Side-chain changes in a minibinder for a Streptomyces ATP-binding protein

The target, an ATP-binding protein from Streptomyces, has the sequence: MTMMTVLGPPRYQERYPAREEAVPRARREVARALSSWGLEPIVQAAESIVCELMNNAVAHTDTAAVRVSVTRITATRVRLVVTDSSPVRPHAQAPGDDDEHGRGLLIVDAFATCWGADRVLGGKRMWAELEVPCE

The starting design, an 85-residue minibinder, has the sequence: RYDPDLKGRDPLRYASDRNLRRALALVREAVAYAADPAVNRGLDAVDDIQEEFIYGKKTPREFLRDIARAAADLRRALDAYLARQ

Backbone model:
Amino acid sequence: MTMMTVLGPPRYQERYPAREEAVPRARREVARALSSWGLEPIVQAAESIVCELMNNAVAHTDTAAVRVSVTRITATRVRLVVTDSSPVRPHAQAPGDDDEHGRGLLIVDAFATCWGADRVLGGKRMWAELEVPCE
Amino acid sequence: RYDPDLKGRDPLRYASDRNLRRALALVREAVAYAADPAVNRGLDAVDDIQEEFIYGKKTPREFLRDIARAAADLRRALDAYLARQ
Repeated sequence: MTMMTVLGPPRYQERYPAREEAVPRARREVARALSSWGLEPIVQAAESIVCELMNNAVAHTDTAAVRVSVTRITATRVRLVVTDSSPVRPHAQAPGDDDEHGRGLLIVDAFATCWGADRVLGGKRMWAELEVPCE
Repeated sequence: RYDPDLKGRDPLRYASDRNLRRALALVREAVAYAADPAVNRGLDAVDDIQEEFIYGKKTPREFLRDIARAAADLRRALDAYLARQ
């Protein structure tokens, strides 16, 4: 094979314990992924965002693990996703319990091009997209 | 900046589907064992299917079919792990 077929977009993902001690590792791995993709200009913003999203997930009492991913969705744009997870319970989780944590998201709003939240199987997905600044 | 535009692609919109409800219960059970590599891979497969649906890469029918398949795989991984405790 003389040419590699294009794979899916570059992506880093890892599931972390929902503990404060995991936050520095996740920051470092996100920074490493972005640097390896040549996206140095957004590293500090991405580190700030992932830190806030993870701290938010860790602060909630029913999260056992946090999934972190960063995907290069275009040459100049990335998507960060933090998905919290809960331990198994005998009863269904109330879908709106996490809607009121928006106060910690001012940092995300300051750095992200756009961001949002989705309900998913097993928890809540917080996402943010970053664009490499022009000049 | 906040973009709620993904409301129409909410995986939990289909919560009345029995297979989706079973998948939800299984995911919540399995997440406690995510340190196991096979369980973790099964959880990642479910996460990936949901993301593809959220971003419009799957129809609702494809989503529900693929979730049911991924849940069956995750059930097998979890059962195998628990049998070896």

The site lies mainly on the target's strands, which display Arg11, Arg15, Arg67, Arg79 and Arg125, and on a loop carrying Val120 and Leu121. The binder has an opening loop followed by three helices, and every change is made to the binder. All structures and outcomes here are computed by a predictive model, and real binding may differ.

If phenylalanine were put in place of Glu29 and proline in place of Asp47, binding would probably be weaker than for the starting design. Position 29, in helix 1, has no lasting target contact either way. In helix 2, Asp47 forms salt bridges with target Arg15 and Arg67, whereas proline merely rests against Arg67. Binder Glu51 also loses its bridge to target Arg11. Proline may cost more than the charge, since it tends to distort helices.

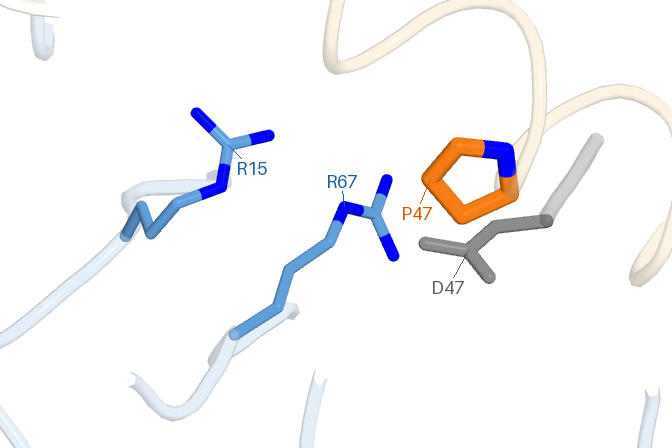
Proline in place of Asp47 near target Arg15 and Arg67, with the old side chain gray, the new one orange and target residues blue. Each close-up shows one of several predicted models, with close polar atoms joined by dashes; the discussion ignores those that don't recur across predictions.

With arginine in place of Gln50, aspartate in place of Glu51 and valine in place of Tyr55, predicted affinity falls far below the running best, still the starting design. The mutant cannot be placed reliably. These helix 2 residues originally meet the target's Val120 and Leu121 (Gln50), Arg11 and Arg125 (Glu51), and Arg79 and Arg125 (Tyr55). A shorter acid and an added positive charge plausibly suit this basic surface poorly.

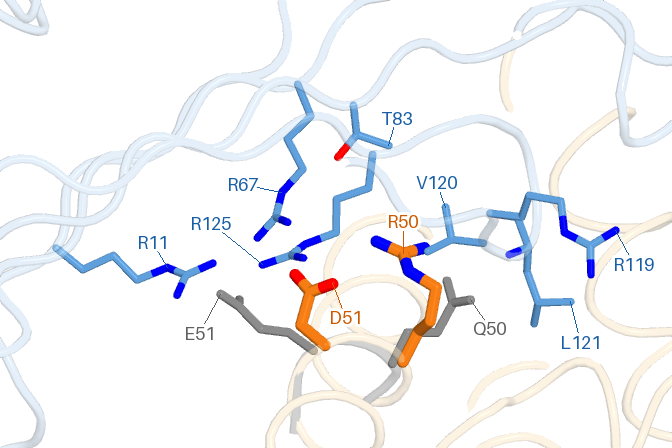
Aspartate in place of Glu51 and arginine in place of Gln50, overlaid on the earlier pose, near target Arg11, Val120, Leu121 and Arg125.

The effect of aspartate in place of Leu43, glutamine in place of Asp44 and tyrosine in place of Ile54 is a large predicted loss of engagement, with no dependable pose. In the running best, these helix 2 positions lie against target Arg15, pair with Arg15 and Arg67, and touch Asp118, respectively. Neutralizing Asp44 is one possible cause, but the changes cannot be separated.

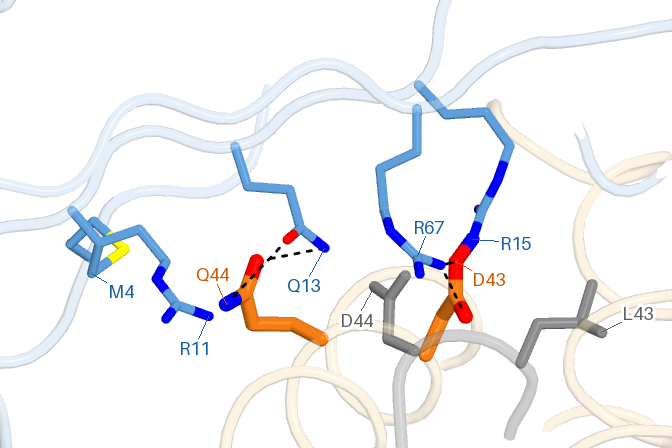
Glutamine in place of Asp44 and aspartate in place of Leu43, near target Arg15 and Arg67.

If glutamate were put in place of Ala23 and serine in place of Leu24, both in helix 1, binding would probably improve. Ala23 only grazes target Leu121, and the glutamate has no stable partner here. Serine keeps the leucine's contact with Leu121 and adds a hydrogen bond to the backbone of target Gly122. Binder Arg28 now reaches Gly122, and Val31 reaches target Ala64 and Ala65, suggesting that a smaller side chain lets the helix settle closer. This mutant becomes the running best.

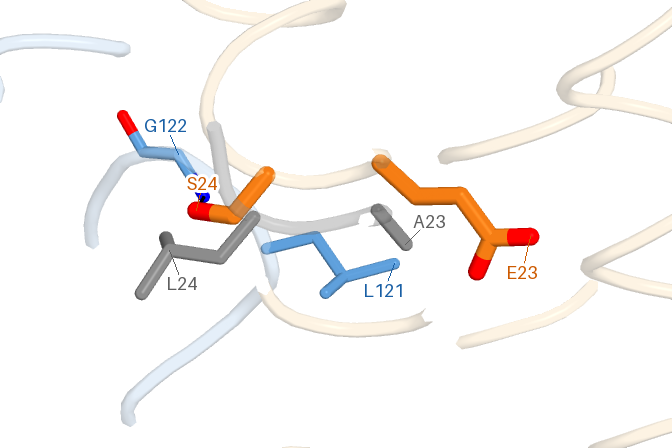
Serine in place of Leu24 and glutamate in place of Ala23, near target Leu121 and Gly122.

For proline in place of Arg13, glutamate in place of Asp17 and arginine in place of Leu64, predicted affinity rises above the running best. These positions, in the opening loop, helix 1 and helix 3 respectively, have no persistent target contact before or after, so the contacts do not explain the gain. All three changes are carried forward.

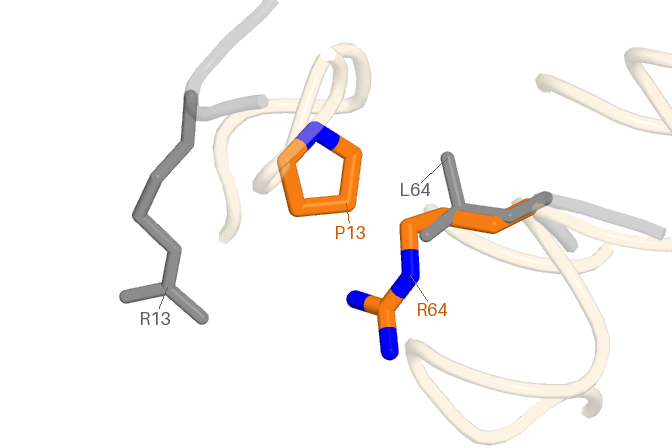
Proline in place of Arg13 and arginine in place of Leu64, with no target residue near enough to draw.

Aspartate in place of both Val31 and Tyr55 is expected to reduce engagement sharply. Position 31, in helix 1, exchanges packing on target Ala64 and Ala65 for a hydrogen bond to Ser85. Position 55 gains a salt bridge to target Arg79 but gives up the tyrosine's packing and hydrogen bonds with Arg79 and Arg125. The binder shifts, and its Glu51 loses target Arg125. The new polar contacts apparently cannot repay these losses.

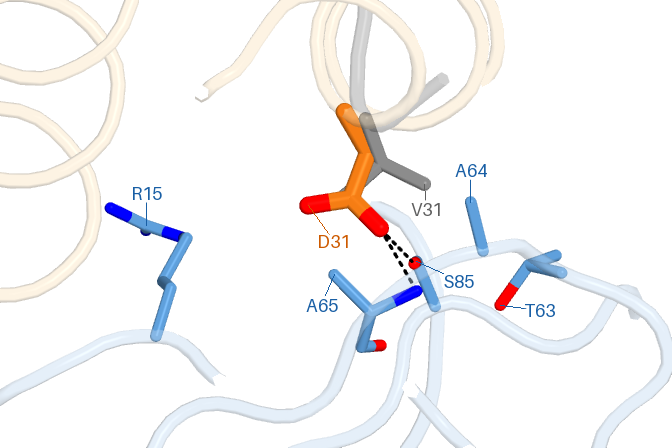
Aspartate in place of Val31, near target Ala64, Ala65 and Ser85.

If glutamine were put in place of Arg1 and glutamate in place of Asp3, binding would probably be compromised. By now these opening loop residues only brush the target, Arg1 at Asp109, Thr113 and Trp115, and Asp3 at Trp115. Neither replacement holds a contact, and binder Tyr2 leaves target Gly116, so the original pair may help position the chain's end.

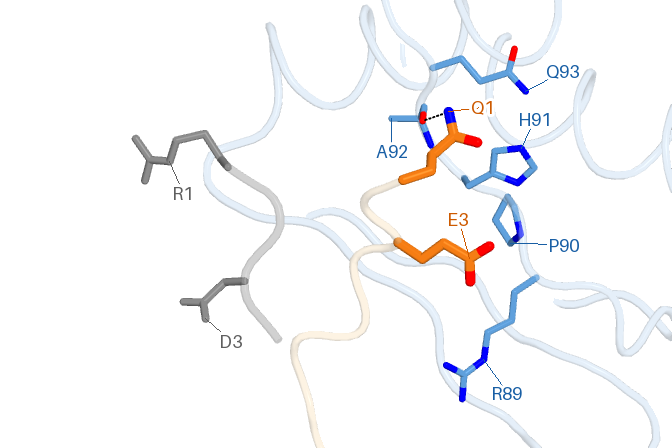
Glutamine in place of Arg1 and glutamate in place of Asp3, with the old binder overlaid on the new pose, near target Arg89 to Gln93.

With alanine in place of Leu6, threonine in place of Val27 and glutamate in place of Leu43, predicted affinity drops steeply, and no convincing pose emerges. Leu6 in the opening loop had rested on target Trp127, Val27 in helix 1 on Leu121, and Leu43 on Arg15. Each replacement is smaller or more polar, so lost nonpolar contact is a reasonable explanation.

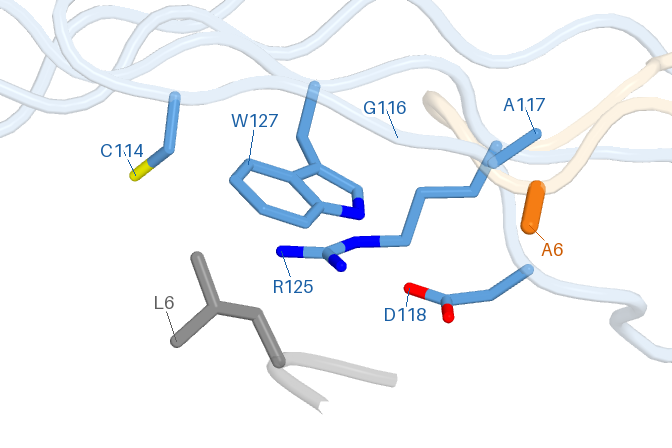
Alanine in place of Leu6, overlaid on the earlier pose, near target Gly116 and Trp127.

The expected effect of methionine in place of Leu6, arginine in place of Leu12 and tyrosine in place of Leu43 is much weaker engagement. The placement is too uncertain to assign new contacts. Leu12, in the opening loop, had covered target Val120 and Leu121, a hydrophobic patch that may accept arginine poorly, although the other leucines' contacts with target Trp127 and Arg15 are also at stake.

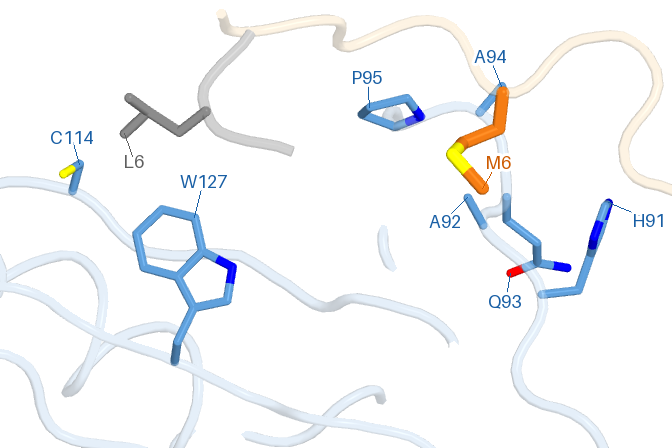
Methionine in place of Leu6, overlaid on the earlier pose, near target Cys114 and Trp127.

If alanine were put in place of Lys7, glycine in place of Asp47 and leucine in place of Tyr55, binding would probably be about the same. Loop position 7 skims target Ala117 either way. Glycine forfeits the salt bridges to target Arg15 and Arg67, and leucine retains only packing on Arg79. Asp47's charge and Tyr55's hydrogen bonds therefore seem dispensable in this combination, which hints that the earlier proline did more than remove a charge. The running best stands.

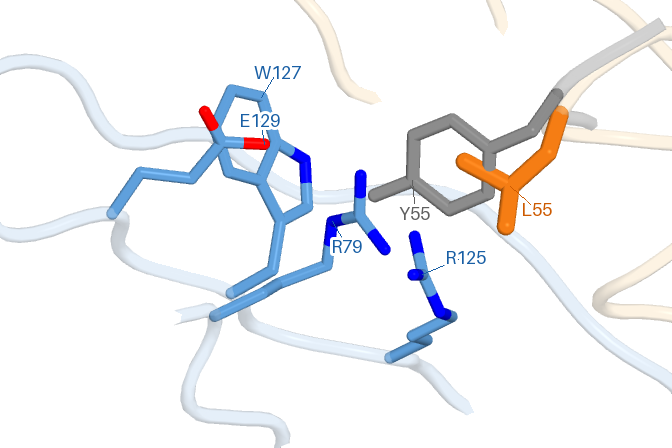
Leucine in place of Tyr55, near target Arg79 and Arg125.

For glutamate in place of Asp48 and alanine in place of Ile54, both in helix 2, predicted affinity declines greatly. Asp48 pairs with target Arg11 and Arg67, but glutamate, despite the same charge, only grazes Gln13. Alanine gives up the isoleucine's packing on target Asp118 and scarcely reaches Arg125, which binder Glu51 and Tyr55 also lose. Side-chain length appears to matter here.

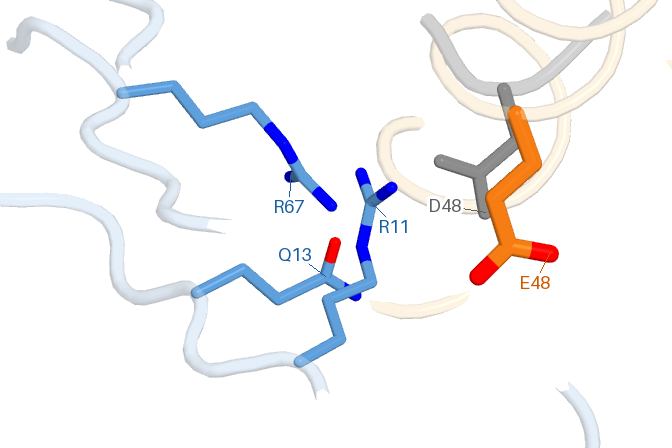
Glutamate in place of Asp48, near target Arg11, Gln13 and Arg67.

Methionine in place of Arg1, together with glutamate in place of Asp48, is predicted to weaken engagement severely, and yields no trustworthy pose. Arg1 has only marginal contacts, whereas Asp48 holds target Arg11 and Arg67. The longer acid, shared with the previous mutant, is the likelier cause, though it is never tested alone.

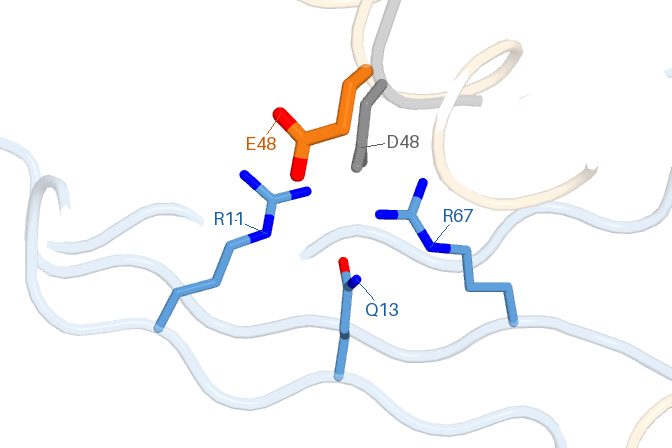
Glutamate in place of Asp48, with target Arg11, Gln13 and Arg67.

If proline were put in place of Asn40 and glutamate in place of Tyr55, binding would probably be badly compromised. The model finds no clear placement. Proline cannot reproduce the hydrogen bond from Asn40, in helix 2, to target Arg15, and glutamate lacks the tyrosine's broad surface for lying against Arg79 and Arg125. Either could contribute.

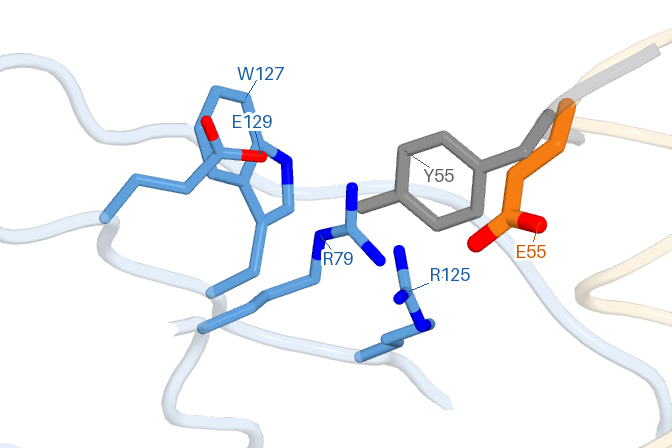
Glutamate in place of Tyr55, overlaid on the earlier pose, near target Arg79 and Arg125.

With phenylalanine in place of Leu12, valine in place of Ala34 and alanine in place of Glu51, predicted affinity is far below the running best, and the pose is unresolved. The loop positions, 12 against target Val120 and Leu121 and 34 against Arg15, both gain bulk. Alanine removes the charge that pairs with target Arg11 and Arg125, perhaps the more serious loss.

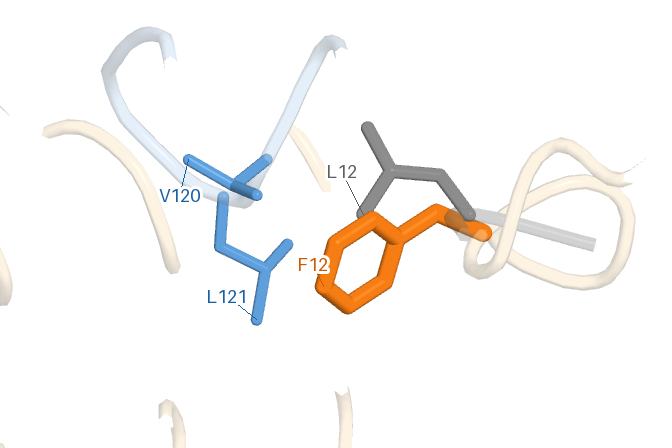
Phenylalanine in place of Leu12, overlaid on the earlier pose, near target Val120 and Leu121.

Arginine in place of Leu20 and leucine in place of Tyr55 leave predicted engagement comparable to the running best, which is retained. Position 20, in helix 1, only just reaches target Leu121 with either side chain, so there seems little to lose. Leucine again lies against target Arg79, supporting the inference that nonpolar packing can suffice at position 55.

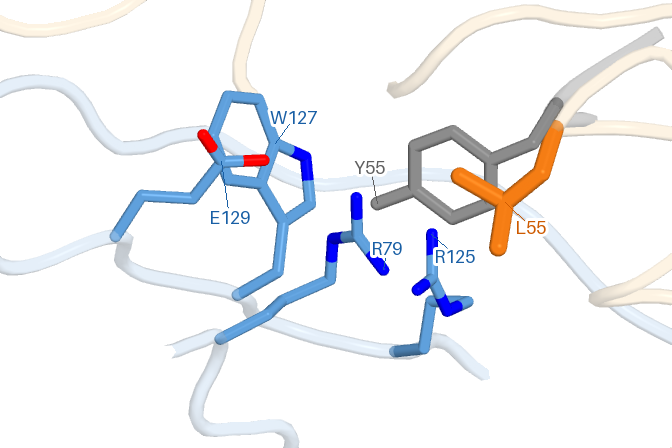
Leucine in place of Tyr55, with target Arg79 and Arg125.

If phenylalanine were put in place of Leu20 and alanine in place of Val31, binding would probably be stronger. Where leucine grazes target Leu121, the ring spreads over Arg119, Val120 and Leu121, while alanine loosens the contact with target Ala64 and Ala65. Binder Leu12 leaves Val120 and Leu121, but Tyr14 hydrogen-bonds to the backbone of Leu121, Val46 packs against that residue, and Glu17 pairs with target Arg119. Fuller enclosure of this loop may explain the gain, though neither change is isolated. This mutant becomes the running best.

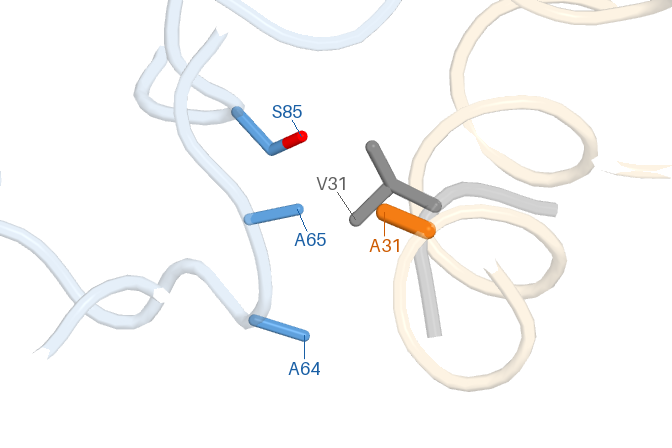
Alanine in place of Val31, near target Ala64, Ala65 and Ser85.

For isoleucine in place of Phe20, methionine in place of Leu43 and glutamine in place of Tyr55, predicted affinity declines. Methionine still rests on target Arg15, and glutamine holds Arg79 but not Arg125. Isoleucine hardly reaches target Leu121, and binder Glu17 loses target Arg119, consistent with the ring at position 20 supporting this region.

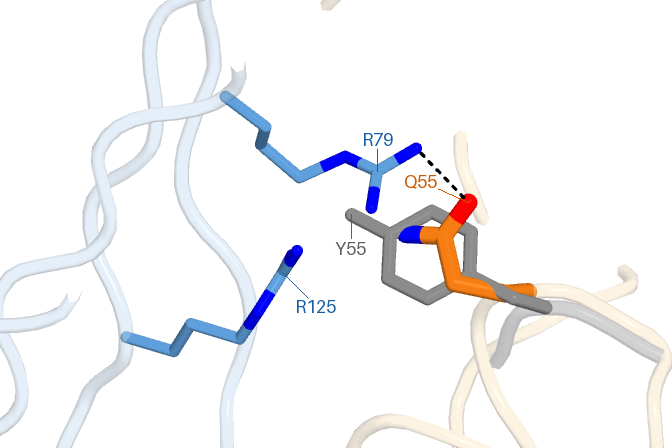
Glutamine in place of Tyr55, near target Arg79 and Arg125.

The effect of aspartate in place of Ser24, phenylalanine in place of Ile54 and aspartate in place of Tyr55 is a large predicted reduction in engagement. Asp24 keeps the hydrogen bond to target Gly122 but loses Leu121. Phe54 adds contact with target Val120, and Asp55 trades packing for a salt bridge to Arg79. Binder Tyr14 and Glu51 lose their bonds to target Leu121 and Arg11, respectively. Added charge again seems a poor substitute for fit.

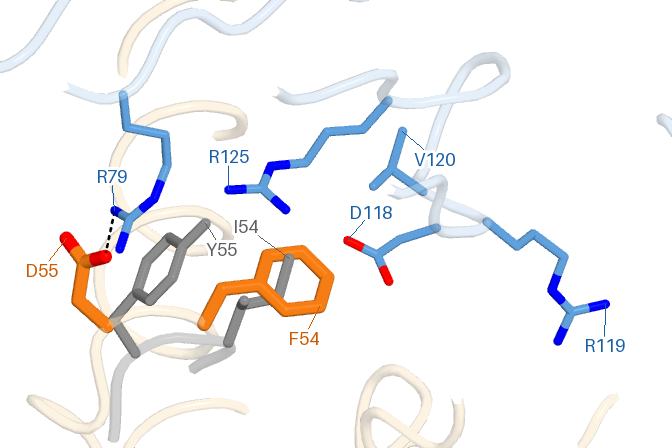
Phenylalanine in place of Ile54 and aspartate in place of Tyr55, near target Arg79, Asp118, Val120 and Arg125.

If phenylalanine were put in place of Glu17 and tyrosine in place of Ser24, binding would probably be far weaker. Phe17 loses the salt bridge to target Arg119 and finds no partner. Tyr24 lies against target Leu121 and Gly122 without the backbone hydrogen bond. The binder moves, its Tyr14 leaves Leu121, and its Arg28 approaches the like charge of target Arg15, suggesting that position 24 has little room for a ring.

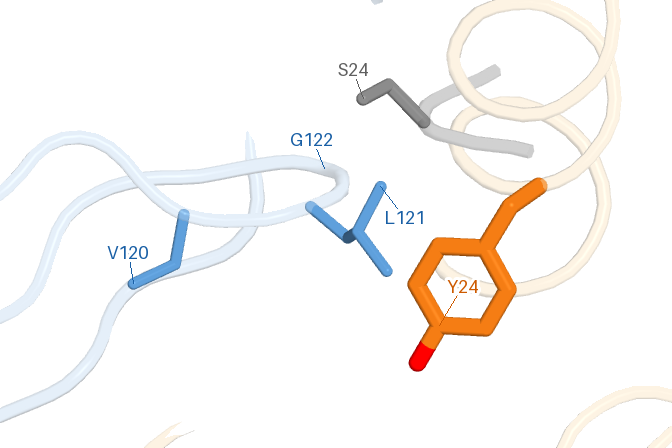
Tyrosine in place of Ser24, near target Val120, Leu121 and Gly122.

The best design overall carries Pro13, Glu17, Phe20, Glu23, Ser24, Ala31 and Arg64. It has a confidently modelled interface and is predicted to bind far better than the starting design. Its sequence is: RYDPDLKGRDPLPYASERNFRRESALVREAAAYAADPAVNRGLDAVDDIQEEFIYGKKTPREFRRDIARAAADLRRALDAYLARQ

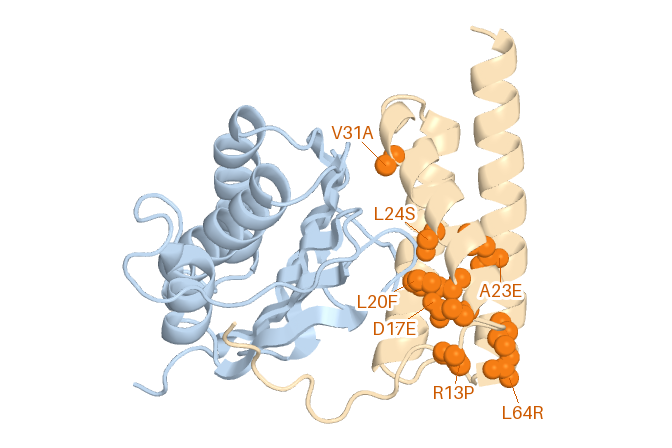
The final complex, with the target pale blue, the binder pale orange and side chains that differ from the start as orange spheres.

The predictions favor a binder that encloses the target's Leu121 loop and meets its arginines with well-placed acids. Around the loop, they favor an aromatic ring at binder position 20, a small hydrogen-bonding residue at 24 and glutamate at 17, supported by Tyr14, Val27, Val46, Gln50 and Ile67. Along helix 2, they favor keeping Asp44, Asp48 and Glu51 at their present lengths, with Asn40 and Leu43 against target Arg15 and Ile54 against Asp118 and Arg125. Asp47 appears less essential, and position 55 accepts tyrosine or leucine.

The predictions disfavor proline in helix 2, a longer acid at 48, bulk at 24, and acids at positions 24, 31, 43 and 55, even though the target surface is basic. Since every mutant combines changes, these preferences remain inferences about individual residues.